# Sequence variants of a minibinder against a DUF4864 protein

The target was a DUF4864 domain-containing protein from Cyanophyceae.

Target sequence: MEATDNDFIAIRSVIERQLAAFQKDDAQTAFALASPGIREQFQNADNFMRMVSISYPAVYRPRSVFFEKITTIQDNITQPVLLLAPDGKPLRALYFMEKQQDESWKINGCILVSVEAETI

Starting binder sequence: QKKFKSEKEQIELIVEHLKVLAEFSPGEVRKKKNKVIKKAEGGKLTARQLAKLAKQFGFLTVDNLDLLKDQ

Co-folded model of the target and the binder:
């Protein structure tokens, strides 16, 4: 609700670039798209990439990606993205976005939520 | 039919993920994560409280979205 159409386009671009960077094993690009707060938590880009590859396979190697309507959670502009994990399990990734002083967007977090089976 | 984990099981799941994240965290960041882990293992946090604290580290996996909602 608080994000504009231009914000959605910019946010989607950042997330798509990070997902593409993971698929190419481009740790530098993936890490650069993370916010300063996330970067501080990891010593370097390689450490960040290893964490994602081990703990977040749906983000590292999604079989499919679908952007849902942008929203706000606890005052954070949040981009939900429906992901299909390598094992076929559907997950919703909640990307918490942070606008920088130069008006660019960075990824300030990613929370994975199990998706209830819509087919039942 | 999907069945959500119990509060205890949800706490254990989140703690397990935090322990993995802490392994990739240096120095003081690791200590902050370990403090949250110790508090959760000591029974001092509800699953909702733990999820909110873990969200501040930016990474979390849950099976119940309600854990992320304000009351």

All structures here were predicted, and every binding outcome was computed from their interfaces rather than measured.

## Round 1: V62Y

Binder loop residue V62 formed backbone hydrogen bonds with target L112 and S114. Following V62Y, the complex showed impaired predicted binding, and the starting design remained the incumbent, the best so far.

The variant could not be placed reliably on the target. Tyrosine has the same backbone groups as valine, so its bulk may have prevented the chains from pairing.

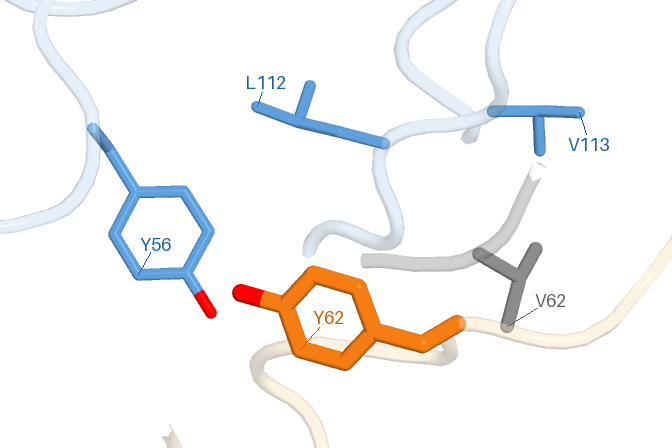
V62Y overlaid on the earlier pose, with the old side chain gray, the new one orange, and target Y56, L112 and V113 blue. Only one of the repeated predictions is pictured each time, with dashes for its possible hydrogen bonds; some don't hold up in repeat predictions, and the text doesn't count them.

## Round 2: F59I

In the same binder loop, F59 nestled among target I38, F42, M51 and Y56. Variant F59I registered a loss in predicted affinity and was dropped.

Its modelled position was uncertain. Isoleucine is hydrophobic too, but it branches next to the backbone, a shape that perhaps suited this pocket poorly.

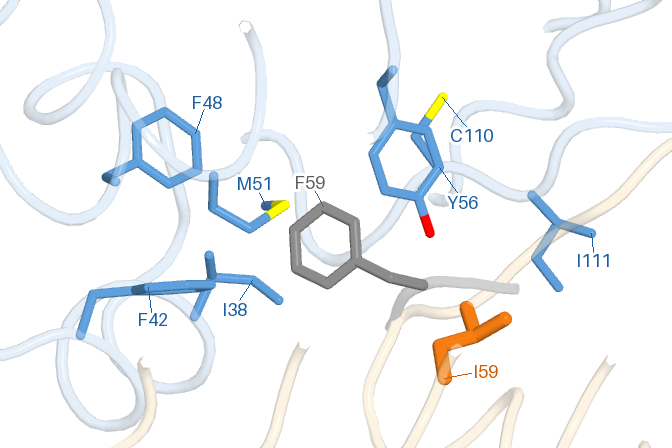
F59I overlaid on the earlier pose, among target residues including I38, F42, M51 and Y56.

## Round 3: T61H

Binder loop residue T61 rested against target L112. Adding T61H was expected to make binding tighter, and the variant became the incumbent.

Histidine kept the same partner, so the contacts did not explain the gain, although a ring might cover leucine more fully.

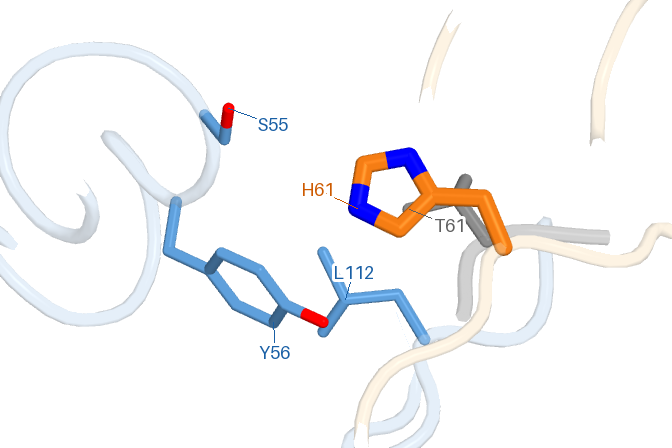
T61H beside target S55, Y56 and L112.

## Round 4: G58R

Binder G58, just past helix 3, made a backbone hydrogen bond with target C110. In the prediction, G58R seemed to help binding, and it was carried forward.

Arginine kept that bond, lay against target G37, I38 and N108, and hydrogen-bonded to N108. Its long, polar-tipped side chain probably used surface that glycine could not reach. Elsewhere, binder H17 gained hydrogen bonds to target S55 and Y56, while binder K55 lost contact with target I111.

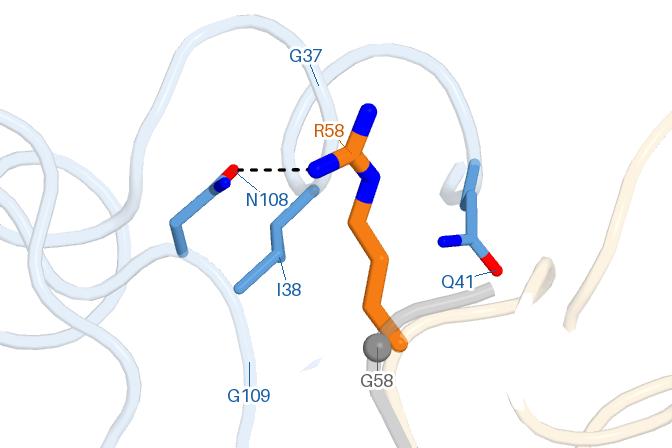
G58R with target G37, I38, Q41, N108 and G109.

## Round 5: L21F, R58H and D63Q

L21, in binder helix 1, touched target M51; binder R58 engaged target G37, I38, N108 and C110; and binder loop residue D63 grazed target S114. Following L21F, R58H and D63Q together, modelled binding was severely impaired, and the incumbent stood.

No trustworthy arrangement of the complex emerged. Lost reach at position 58 or crowding at 21 was plausible, but no single mutation could be blamed.

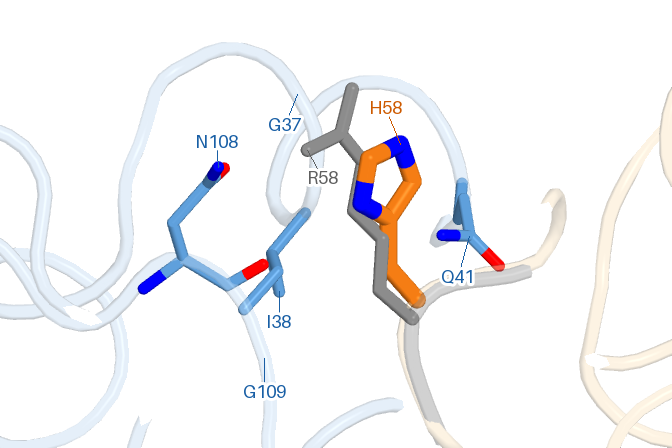
R58H overlaid on the earlier pose, near target G37, I38, Q41, N108 and G109.

## Round 6: K55F

In the incumbent, K55 of binder helix 3 hydrogen-bonded to target Q74. Variant K55F brought a gain in computed affinity and took over as incumbent.

Phenylalanine settled against target F96 and I111, a hydrophobic patch likely to prefer a ring to a charged amine. This apparently outweighed binder R58 losing its contact with target G37 and its hydrogen bond to target N108.

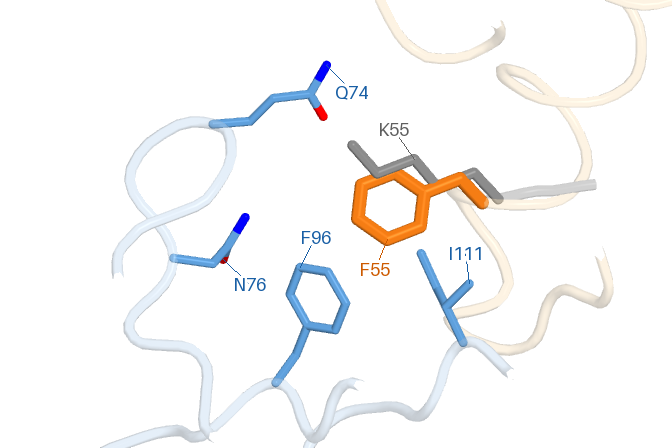
K55F with target Q74, N76, F96 and I111.

## Round 7: K2N

K2, near the binder's amino terminus, only brushed target E118. With K2N added, binding was expected to be about the same, so the incumbent kept lysine.

Asparagine found no lasting partner, suggesting that the lysine's marginal contact had contributed little.

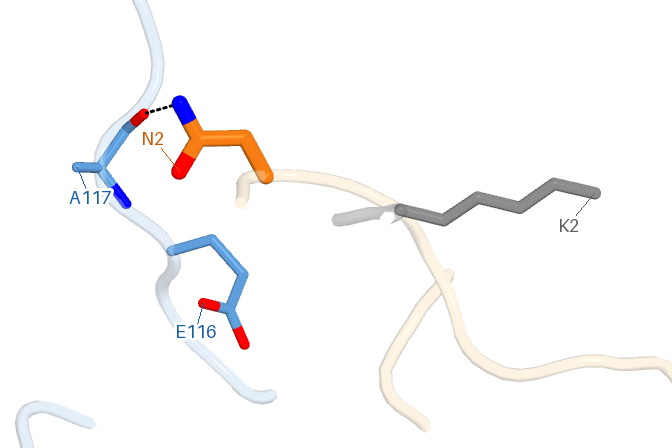
K2N near target E116 and A117, with the old binder overlaid on the new pose.

## Round 8: H61T

By now, binder H61 lay against target S55, Y56 and L112 and hydrogen-bonded to the S55 backbone. The reversion H61T seemed to hurt predicted binding badly, and histidine stayed.

Threonine retained only the contact with target L112. It was probably too short to bridge to S55 and Y56, consistent with the direction of round 3.

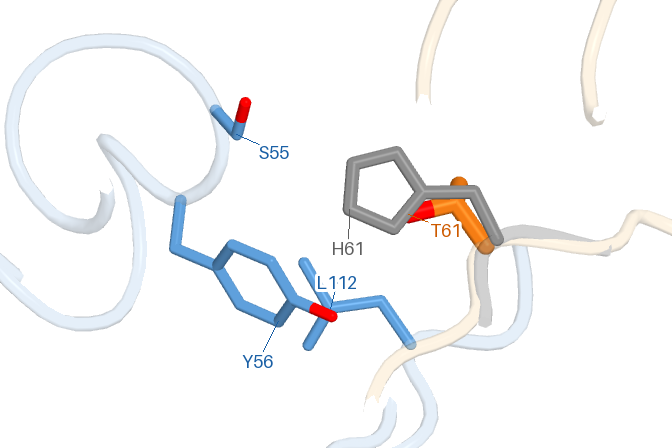
H61T beside target S55, Y56 and L112.

## Round 9: E7D, D63E and D66E

Binder E7, in helix 1, and D66, in a loop, had no stable target partners, while D63 skimmed target V113 and S114. Following E7D, D63E and D66E, the complex showed essentially unchanged predicted binding, and none was kept.

The new residues were just as detached, though a few contacts shifted elsewhere. Each swap preserved a negative charge, and length presumably mattered little at such peripheral sites.

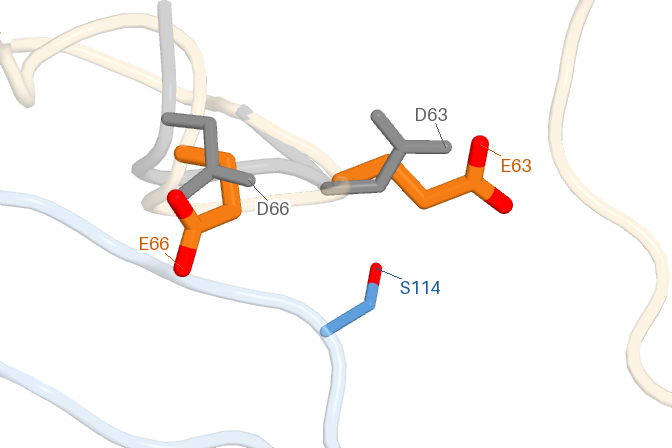
D63E and D66E with target S114.

## Round 10: R58Q, L60Y and L68A

These mutations all fell in the binder's terminal loop. R58 touched target I38 and N108 and paired with the C110 backbone; L60 touched target I111 and paired with C110 and L112; and L68's backbone bonded to target Q74. The variant carrying R58Q, L60Y and L68A suffered a large loss in predicted affinity and was discarded.

The model gave no dependable placement. Shorter side chains at 58 and 68, or a poorly accommodated tyrosine hydroxyl at 60, could each have contributed.

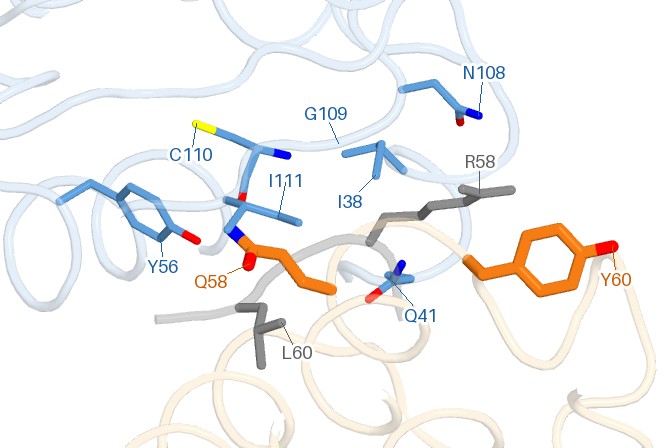
R58Q and L60Y overlaid on the earlier pose, with target residues including I38, Y56, N108 and I111.

## Round 11: P26N, L60F and H61T

Binder P26, in the loop after helix 1, touched target F42. Binder L60 ran along target C110 to L112, and binder H61 met target S55, Y56 and L112. Adding P26N, L60F and H61T was predicted to tighten binding, and all three entered the incumbent.

N26 hydrogen-bonded to the backbones of target E40 and Q41 and touched Q43; unlike proline, asparagine can donate hydrogen bonds. F60 kept the contacts with target I111 and L112 and traded a backbone bond to C110 for one to Y56. T61 touched only target L112. Since H61T alone had been costly, the other mutations probably compensated for it or changed what position 61 needed.

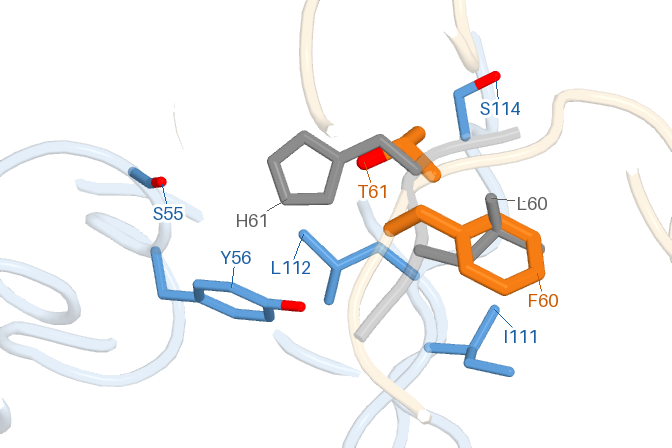
L60F and H61T with target S55, Y56, I111, L112 and S114.

## Round 12: D63M

Binder D63 still made only glancing contact with target V113 and S114. In the model, D63M seemed to hurt binding greatly, and the incumbent held.

Methionine reached target I111, so an added contact did not guarantee improvement. It may have competed with binder F55 and F60, which already leaned on that residue, or the lost charge may have mattered.

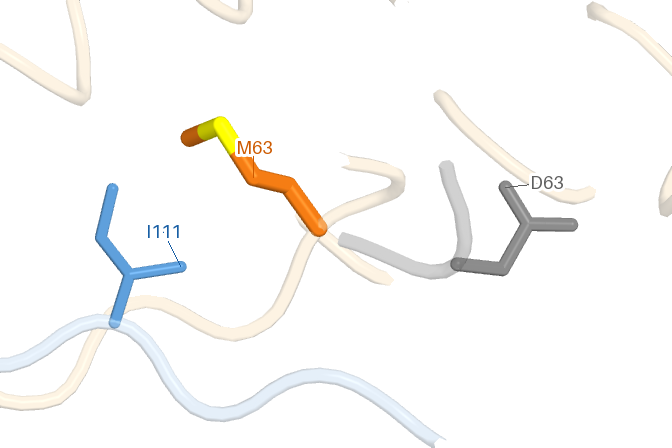
D63M near target I111, with the old binder overlaid on the new pose.

## Round 13: D63L

The same binder aspartate, at the fringe of target V113 and S114, was next changed to leucine. Following D63L, the complex showed impaired computed binding, so aspartate remained.

Leucine made the same faint contacts, which left the loss unexplained. With glutamate tolerated in round 9 and two hydrophobic residues disfavored, the position appeared to prefer an acidic side chain.

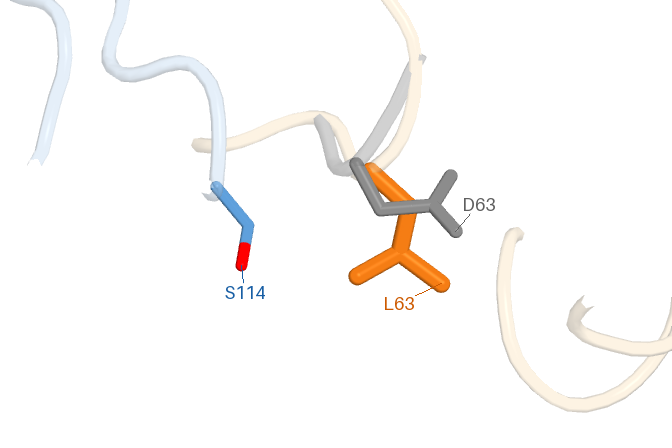
D63L beside target S114.

## Round 14: F60L

Binder F60 lay against target I111, its backbone bonded to target Y56 and L112. Variant F60L produced a large loss in modelled affinity, and phenylalanine was retained.

Leucine still touched target I111, but its backbone bonded to C110 and L112. Binder helix 1 also shifted its contacts: H17, L21 and F24 lost interactions with target S55, F42 and N47, respectively, while V20 gained target I54. This reversion isolated F60 as an important part of round 11, perhaps because its ring helped seat the whole binder.

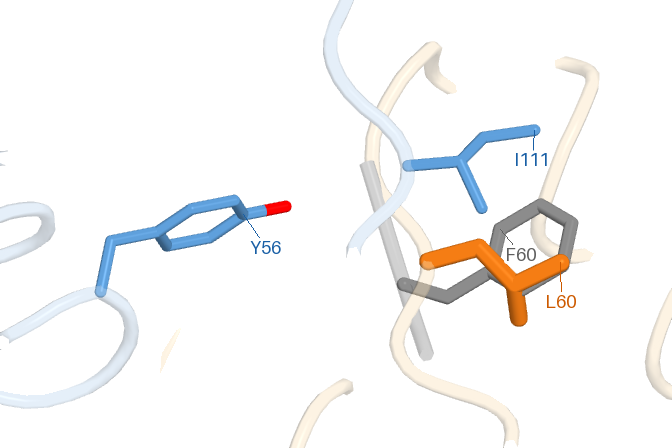
F60L with target Y56 and I111.

## Round 15: F24Y

F24, in binder helix 1, sat among target F42, N47, R50, M51 and I54. Adding F24Y was expected to make binding no different, and the incumbent stayed.

Tyrosine preserved those contacts except the one with target I54. The shared aromatic ring probably did most of the work, with the hydroxyl offering no net benefit.

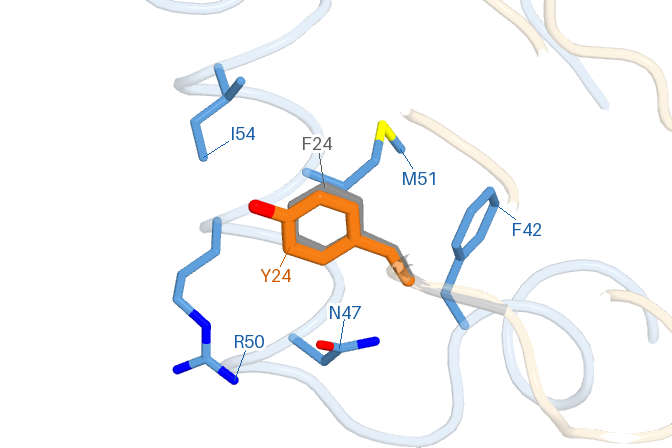
F24Y among target F42, N47, R50, M51 and I54.

## Round 16: F59E

Binder F59 occupied the pocket formed by target I38, F42, M51, Y56, G109 and C110. F59E seemed neutral for predicted binding and was not adopted.

Glutamate touched target I38, F42 and G109 and hydrogen-bonded to Y56 and the C110 backbone. Those bonds may have offset the lost ring and the cost of burying a charge. Unlike the isoleucine tried on the starting design, both glutamate and phenylalanine are unbranched at the first side-chain carbon, so shape may have mattered more than hydrophobicity.

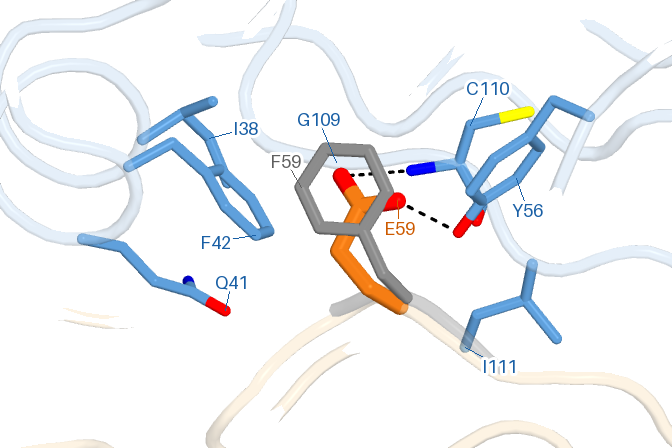
F59E among target residues including I38, F42, Y56, G109 and C110.

## The best design and what the target favored

The round 11 design ranked highest, with far better predicted binding than the start. It carried P26N, K55F, G58R and L60F, position 61 having returned to threonine.

Final binder sequence: QKKFKSEKEQIELIVEHLKVLAEFSNGEVRKKKNKVIKKAEGGKLTARQLAKLAFQFRFFTVDNLDLLKDQ

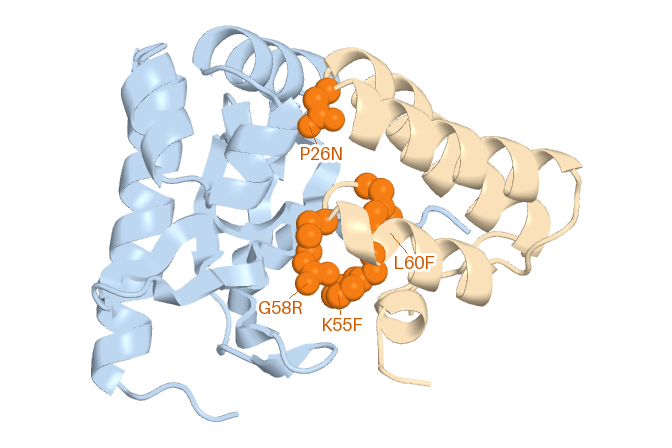
The final complex, with the target pale blue, the binder pale orange and side chains differing from the start as orange spheres.

The predictions favored a binder whose residues 58 to 62 paired, backbone to backbone, with the target strand from C110 to S114. Around that pairing, they preferred a long, polar arginine at binder position 58, near target N108, and phenylalanines at 55 and 60 against target I111. Histidine outperformed threonine at 61 alongside L60, but was untested alongside F60.

Against the target's helices, the models accepted phenylalanine or tyrosine at binder position 24, and phenylalanine or a hydrogen-bonding glutamate at 59. Asparagine at 26 supplied bonds to the target backbone, although its benefit was never isolated. The predictions argued against bulky tyrosine at 62, branched isoleucine at 59, a return to leucine at 60, and hydrophobic replacements for the acidic residue at 63.